# Antibody Fv design against the ribosomal silencing factor RsfS

This site on RsfS, from a Rhodospirillaceae bacterium, mixes aromatic and aliphatic side chains with charged ones. A binder has to cover the nonpolar surface without stranding a charge or a hydrogen-bonding group away from water.

Target sequence: MSEILRDAALKVLDERKAENISLIDLSSCSALTDTMIVASGGSARQLGALSGYLRDAFSKLGHKGIRIEGLPQGDWVLVDAGDVIIHLFRPEVRNYYQIEEIWDKKESV

Starting Fv: VH: EVQLVESGGGLVQPDGSLRLSCAVSGYSISRIAVWNWIRQTPGKGLEWVASVYPNGKTYYNPSVKGRITISRDGSKNTFYLQMNSLRAEDTAVYYCAKSDTLTPLLAFDVWGQGTLVTVSS VL: DIQLTQSPSSLSASVGDRVTITCRASKSISILSINSLNWYQQKPGRAPKLLIYAASNLQSGVPSRFSGSGSGTHFTLTISSLQPEDFATYYCQQDYELPLTFGQGTKVEIK

A model of the two together, with the target as the first chain:
Amino acid sequence: MSEILRDAALKVLDERKAENISLIDLSSCSALTDTMIVASGGSARQLGALSGYLRDAFSKLGHKGIRIEGLPQGDWVLVDAGDVIIHLFRPEVRNYYQIEEIWDKKESV
Amino acid sequence: EVQLVESGGGLVQPDGSLRLSCAVSGYSISRIAVWNWIRQTPGKGLEWVASVYPNGKTYYNPSVKGRITISRDGSKNTFYLQMNSLRAEDTAVYYCAKSDTLTPLLAFDVWGQGTLVTVSS
Amino acid sequence: DIQLTQSPSSLSASVGDRVTITCRASKSISILSINSLNWYQQKPGRAPKLLIYAASNLQSGVPSRFSGSGSGTHFTLTISSLQPEDFATYYCQQDYELPLTFGQGTKVEIK
């Protein structure tokens, strides 16, 4: 269930010191993805490590088909778990693209 | 799989109006994606025209400022390009295209086959 | 607006040749390792087809003889061993900022 994956991802991100964690509910505008999470990390190495921890946590929950993109560069890393999508950014990349502003309109309705 | 098919092209008089349609199959237009129109002048390059994002925000090339509207109809799984005050320079092949919005980048990963719009001089 | 200039405008090559096409942006379209440059192939009478996104990522279903590289203002598309089906016009496109813009195209003819 997407809530279980969401909570596991948030726990990993918090325990591993990801910064500026934003949660975006997509259930009203996506048939496949319920939640988008956006977080920052200070280095490409940290983002790479975070993606590995996320994959491991999802695997322990029996979730298959995890897609990870943006490695080995690690300045932006996508972890696609289907029901939950996680974007891991270096702050410079996040500030430029502002991906959560494109999608984060649920509060303003 | 995912297919896009344009319709509504044809010959139109200057200052006239035309609505292009892009029928989408194999993918719900209500899913997270950016829907785009790109045009190509015969013998020339490609020009981005308009985009609509999942949150309903629309963006337009300044070259079509005030004359073009992009819109969606989820019940018909179709999006549209309304073109008004048409000019000779609007003569082109018009493509609809999809962008994957799971990344911050806007590559056009699926294209229709194009529909020709001719504005008579 | 960001101008993209491709070189050469056209070329002729033999089957099996290595072909390199360049795309130069009027300003940097990179932030760290993120390169906002895509490549398309267009055959006569057909719609463009995405080959490469983010400068170097091969789109699913595209043959591995295609590759992309570059950063900042200079980008290349390489076909390592040209095949008869690679006769086409190739376009670069930036998605760094609006308006989205394309290069003028490079026509590849096979002898």
């Amino acid at each position: 269930m997407s809530e279980i994956l969401r909570d596991a991802a948030l726990k990993v991100l918090d325990e591993r010191k990801a910064e500026n964690i934003s949660l975006i509910d997509l259930s009203s505008c996506s048939a496949l993805t319920d939640t988008m999470i956006v977080a920052s990390g200070g280095s490409a190495r940290q983002l790479g490590a975070l993606s590995g921890y996320l994959r491991d946590a999802f695997s322990k929950l029996g979730h298959k088909g995890i897609r990870i993109e943006g490695l080995p560069q690690g300045d932006w890393v996508l972890v696609d778990a289907g029901d939950v999508i996680i974007h891991l950014f270096r702050p410079e990349v996040r500030n430029y693209y502002q991906i959560e502003e494109i999608w984060d309109k649920k509060e303003s309705v | 799989e995912v297919q896009l098919v344009e319709s509504g092209g044809g010959l139109v008089q200057p200052d006239g109006s035309l609505r292009l349609s892009c029928a989408v199959s194999g993918y719900s237009i209500s899913r997270i994606a950016v829907w785009n129109w790109i045009r190509q002048t015969p013998g020339k390059g490609l020009e981005w025209v308009a985009s609509v994002y999942p949150n309903g925000k629309t963006y337009y090339n300044p070259s079509v400022k005030g004359r073009i509207t992009i819109s969606r109809d989820g019940s018909k799984n179709t999006f549209y390009l309304q073109m008004n005050s048409l000019r000779a320079e609007d003569t082109a092949v018009y493509y609809c295209a999809k962008s994957d919005t799971l990344t911050p980048l806007l590559a056009f990963d699926v294209w229709g086959q194009g529909t020709l719009v001719t504005v008579s001089s | 607006d960001i101008q993209l200039t491709q070189s050469p405008s056209s070329l002729s090559a033999s089957v099996g040749d290595r072909v390199t096409i360049t795309c130069r942006a009027s300003k940097s379209i990179s932030i760290l390792s993120i390169n906002s440059l895509n490549w398309y192939q267009q055959k006569p009478g057909r719609a463009p087809k995405l080959l490469i996104y983010a400068a170097s990522n091969l789109q699913s279903g595209v043959p591995s003889r295609f590759s992309g590289s570059g950063s900042g203002t200079h980008f290349t598309l390489t076909i390592s061993s040209l095949q008869p089906e690679d006769f086409a016009t190739y376009y670069c496109q930036q998605d760094y900022e609006l308006p989205l813009t394309f290069g003028q195209g490079t026509k590849v003819e096979i002898k």

Antibody residues are marked HC (heavy chain) or LC (light chain) and numbered sequentially along each chain, not by an antibody scheme. All structures and outcomes here come from computed models of the interface, not from measurement.

At the start, HC CDR-H1 and CDR-H2 lie against target I102 and W103, while CDR-H3 reaches target W76, I85 and Y97. LC CDR-L1 spans target D75, W76 and the stretch from R90 to Y97. The starting design is the current lead going into the first step.

Step 1. HC S30D+T101A is predicted to be beneficial and becomes the current lead. In CDR-H1, HC S30 only grazes target C29 and S30, and the aspartate grazes C29 alone. In CDR-H3, HC position 101 trades a faint contact with target I99 for one with W103, and nearby HC L105 begins to pack against target W76. The smaller alanine may let the loop settle closer, but neither mutation can be credited separately.

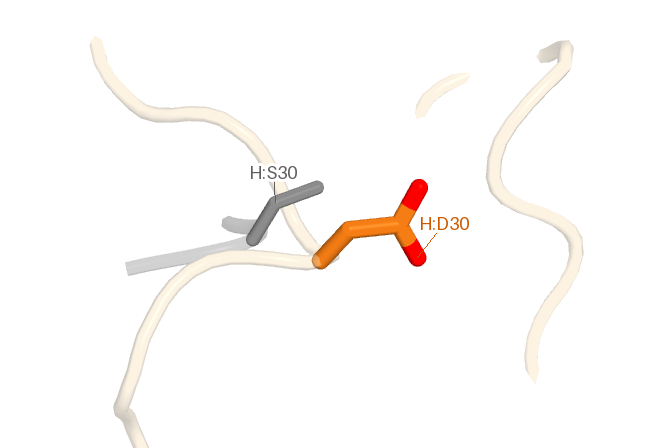
HC S30D, with no target residue near enough to draw; close-ups show the old side chain in gray, the new one in orange and target residues in blue. In every panel, a dashed line is a polar contact in that particular model; the text goes by what most predictions agree on, which may be fewer bonds.

Step 2. LC L32G+E97P is predicted to be strongly deleterious. LC L32, in CDR-L1, lies against target D75, R90, E92 and V93, whereas LC E97, in CDR-L3, merely brushes target Y96. The variant cannot be placed reliably on the target. Glycine removes a well-used side chain and proline restricts the backbone, so either could be responsible.

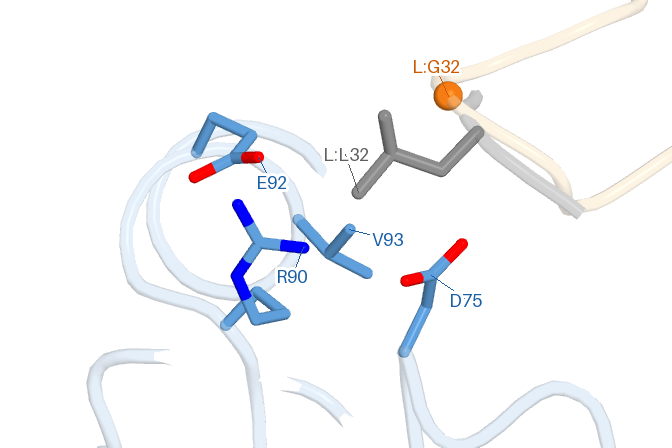
LC L32G with target D75, R90, E92 and V93.

Step 3. With HC A101T+LC I31L, predicted affinity decreases. Restoring the threonine loses the light touch on target W103. In CDR-L1, leucine meets the same target residues as LC I31 did: E92, V93 and Y96. The contacts change too little to explain the decline or assign it to one mutation.

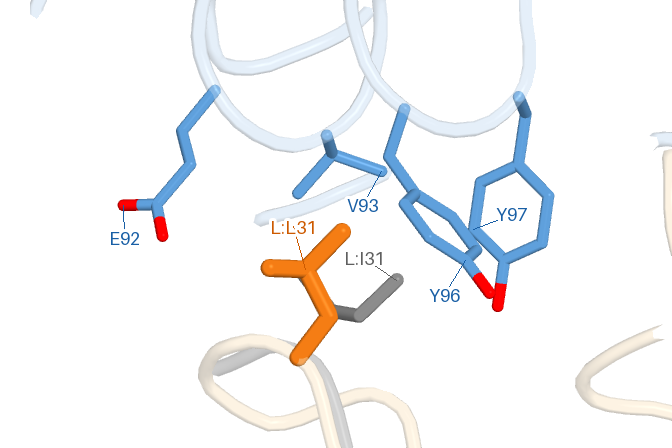
LC I31L with target E92, V93, Y96 and Y97.

Step 4. HC L105V is predicted to diminish binding sharply. The CDR-H3 leucine rests on target W76, and with valine the model finds no dependable binding mode. Valine is shorter and branches next to the backbone, so it may fall short of the indole ring or distort the loop.

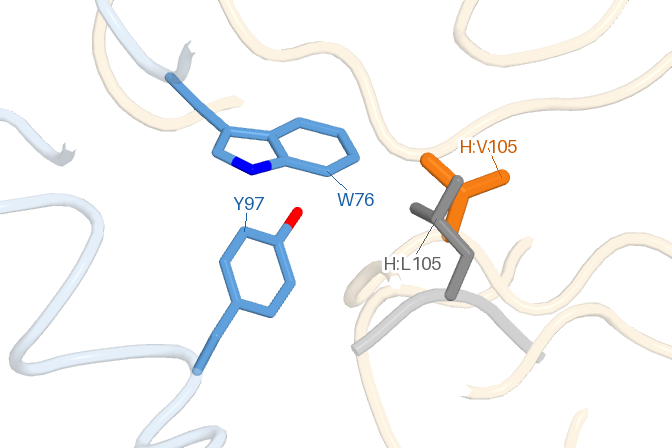
HC L105V with target W76 and Y97.

Step 5. LC I34W is a much poorer predicted binder. LC I34, in CDR-L1, sits among target W76, V93 and Y97, and the tryptophan variant has no trustworthy docked structure. A large, rigid ring probably cannot fit between these side chains, however well it matches their hydrophobic character.

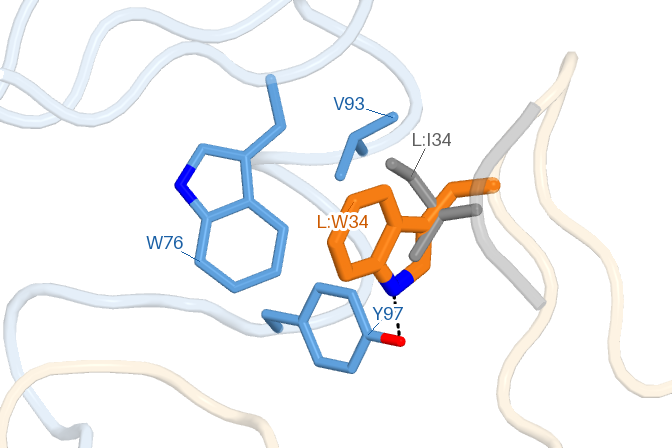
LC I34W with target W76, V93 and Y97.

Step 6. Predicted affinity falls steeply for HC L102T+LC I31W. HC L102, in CDR-H3, packs against target I85 and makes a backbone hydrogen bond with H87, while LC I31 covers target E92, V93 and Y96. The new complex is too uncertain to read contacts from. Threonine may underfill a nonpolar patch, tryptophan may crowd the target helix, or both.

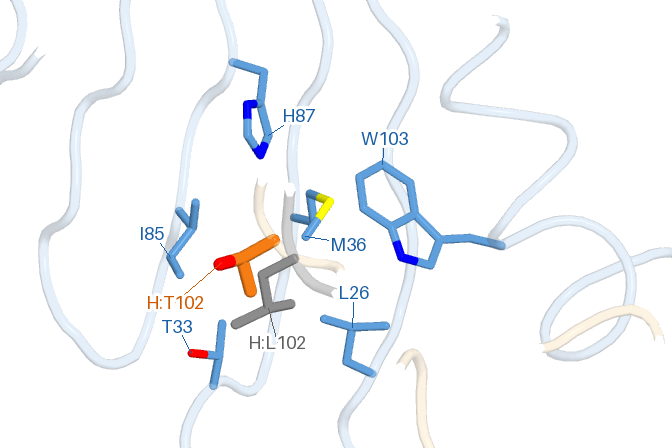
HC L102T with target L26, T33, M36, I85, H87 and W103.

Step 7. HC A101D+T103S is also predicted to be highly deleterious, and its position on the target is unresolved. Before the change, HC A101 skims target W103 and HC T103 leans on target W76. Aspartate would bring a charge beside one tryptophan, and serine would take a methyl group away from the other. Both are plausible costs.

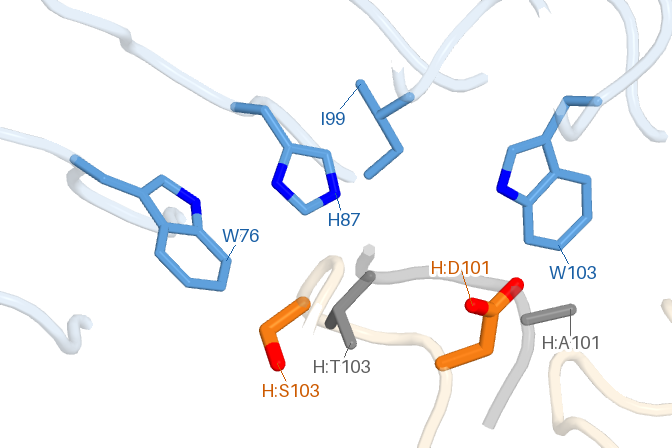
HC T103S and A101D with target W76, H87, I99 and W103.

Step 8. LC L32V+L98I gives a large decrease in predicted affinity, with no reliable model of the complex. LC L98 has no consistent contact with the target, whereas LC L32 reaches target D75, R90, E92 and V93. Valine may be too short to span that surface, although an indirect effect of LC L98I remains possible.

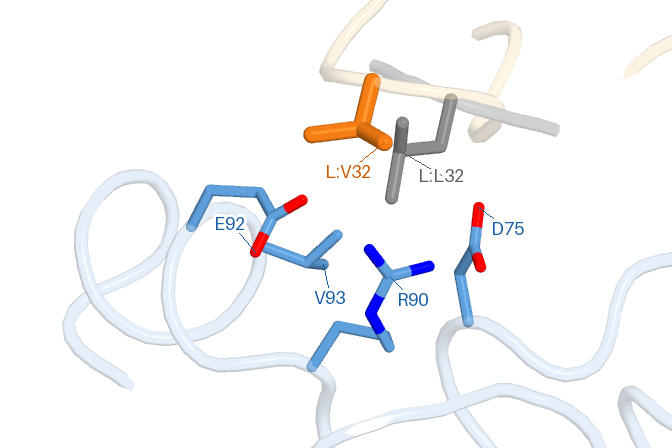
LC L32V with target D75, R90, E92 and V93.

Step 9. HC I32A is predicted to boost binding and is carried forward as the current lead. The CDR-H1 isoleucine packs against target C29, S30 and W103 and shares a main-chain hydrogen bond with C29. Alanine keeps only W103, and two other contacts go: HC R31 with target L32, and HC L102 with target I85. In exchange, HC N55 hydrogen-bonds to the backbone of target E101 and packs against I102, and LC I31 reaches target Y97. Removing bulk seems to let the Fv shift toward the target's C-terminal helix.

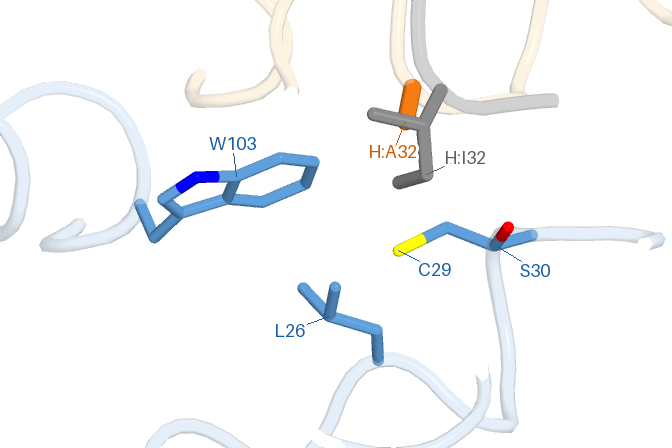
HC I32A with target L26, C29, S30 and W103.

Step 10. HC P104Q+LC L32G makes a far poorer predicted binder that cannot be docked with confidence. HC P104, in CDR-H3, nestles against target W76, Y97 and I99, where glutamine would replace a compact nonpolar ring with a flexible polar chain. Glycine again strips away the side chain facing target D75, R90, E92 and V93, so the cost of losing the proline is not isolated.

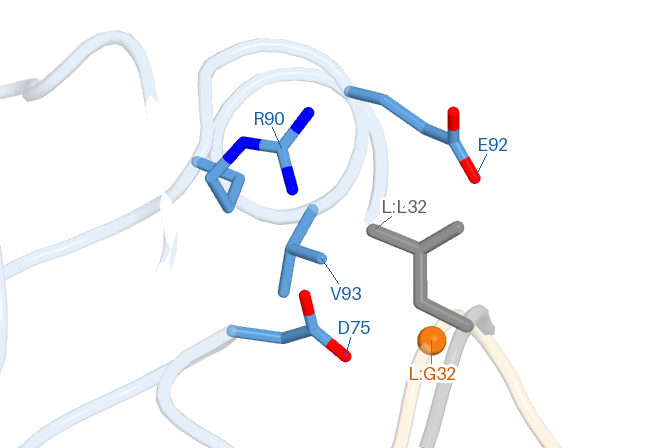
LC L32G beside target D75, R90, E92 and V93.

Step 11. Predicted affinity increases with HC R31G+LC I34V, which becomes the current lead. HC R31 packs against target C29, while glycine just grazes C29 and W103. LC V34 keeps the isoleucine's contacts with target W76, V93 and Y97 and adds D75. Hydrogen bonds appear from the HC A101 backbone to target W103 and from LC S36 to target Y97, and LC I31 exchanges target Y97 for E92. Smaller side chains may allow closer seating, though the two contributions cannot be separated.

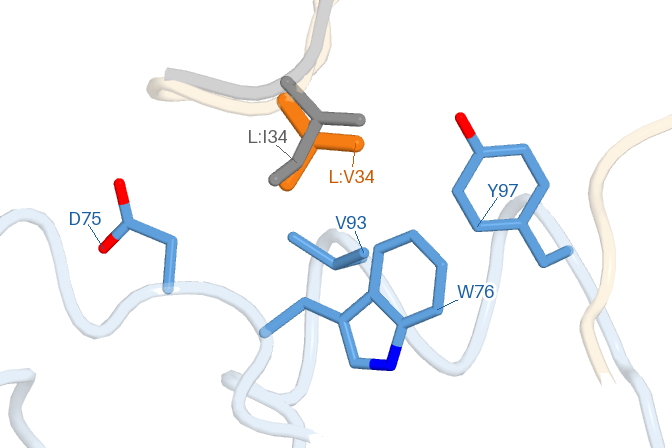
LC I34V with target D75, W76, V93 and Y97.

Step 12. LC L32G+S36D is predicted to diminish binding. LC D36 keeps the serine's hydrogen bond to target Y97 and also packs against it, but the glycine retains only a trace of contact with target D75. LC V34 loses target D75 and V93, and LC I31 moves from target E92 to Y97. The pattern suggests that CDR-L1 slips without its leucine.

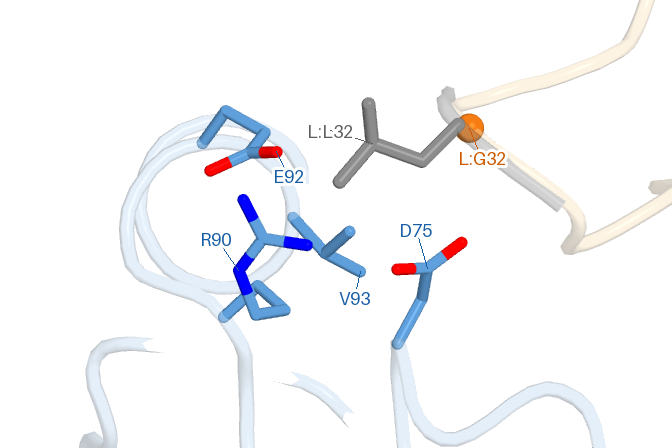
LC L32G and the neighboring target residues D75, R90, E92 and V93.

Step 13. LC I29V+L32G is predicted to be markedly deleterious. Neither isoleucine nor valine at LC position 29 contacts the target consistently, and the glycine again only skims target D75. LC V34 loses target D75, and HC A101 stops packing against target W103. The missing leucine is the likelier cause, but LC I29V could alter the loop's internal support.

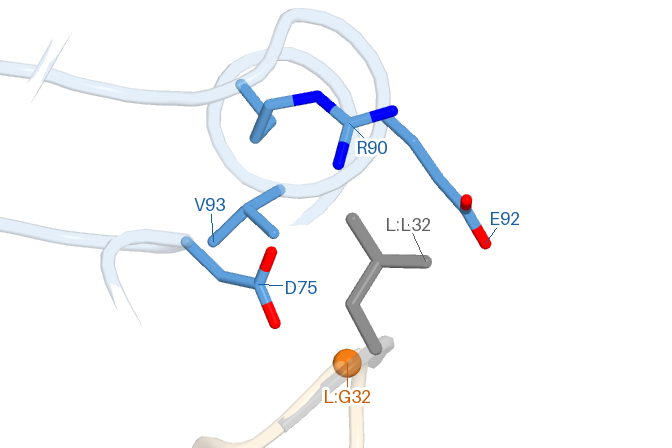
LC L32G shown against target D75, R90, E92 and V93.

Step 14. LC I31F greatly decreases predicted affinity. Phenylalanine touches target E92, V93 and Y96 just as isoleucine does, but the adjacent LC L32 loses target R90, E92 and V93. The ring apparently holds its own place at the expense of its neighbor's packing.

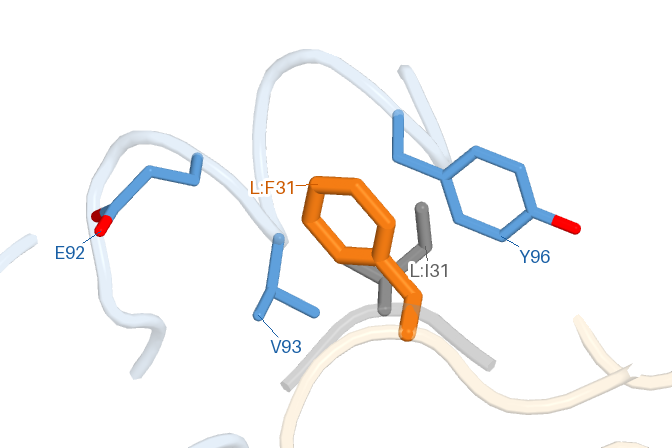
LC I31F with target E92, V93 and Y96.

The best design is the lead from step 11, which carries HC S30D+R31G+I32A+T101A and LC I34V. It is a far better predicted binder than the starting Fv, and its interface is modelled with confidence.

Final Fv: VH: EVQLVESGGGLVQPDGSLRLSCAVSGYSIDGAAVWNWIRQTPGKGLEWVASVYPNGKTYYNPSVKGRITISRDGSKNTFYLQMNSLRAEDTAVYYCAKSDALTPLLAFDVWGQGTLVTVSS VL: DIQLTQSPSSLSASVGDRVTITCRASKSISILSVNSLNWYQQKPGRAPKLLIYAASNLQSGVPSRFSGSGSGTHFTLTISSLQPEDFATYYCQQDYELPLTFGQGTKVEIK

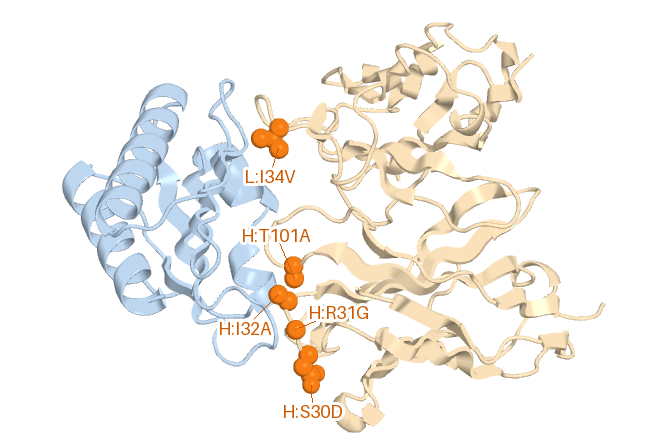
The whole final complex, with the target in pale blue, the binder in pale orange and side chains that differ from the start as orange spheres.

The predictions favor closely fitted, mostly aliphatic side chains over this site. Target W76 and Y97 form its center, covered by HC T103, P104 and L105 together with a compact residue, valine in the final design, at LC position 34. LC I31 and L32 cover the adjoining surface at target D75, R90, E92, V93 and Y96. Every variant that replaces either one fares worse, although only LC I31F is tested alone.

Near target W103, the models prefer small residues: alanine at HC position 32 and, on evidence from paired mutations, alanine at 101 and glycine at 31. The final model also holds hydrogen bonds from HC N55 to the backbone of target E101 and I102, from LC S33 to target D75, and from LC S36 to target Y97. The predictions argue against shortening HC L105 or LC L32, and against the aromatic rings tried at LC positions 31 and 34.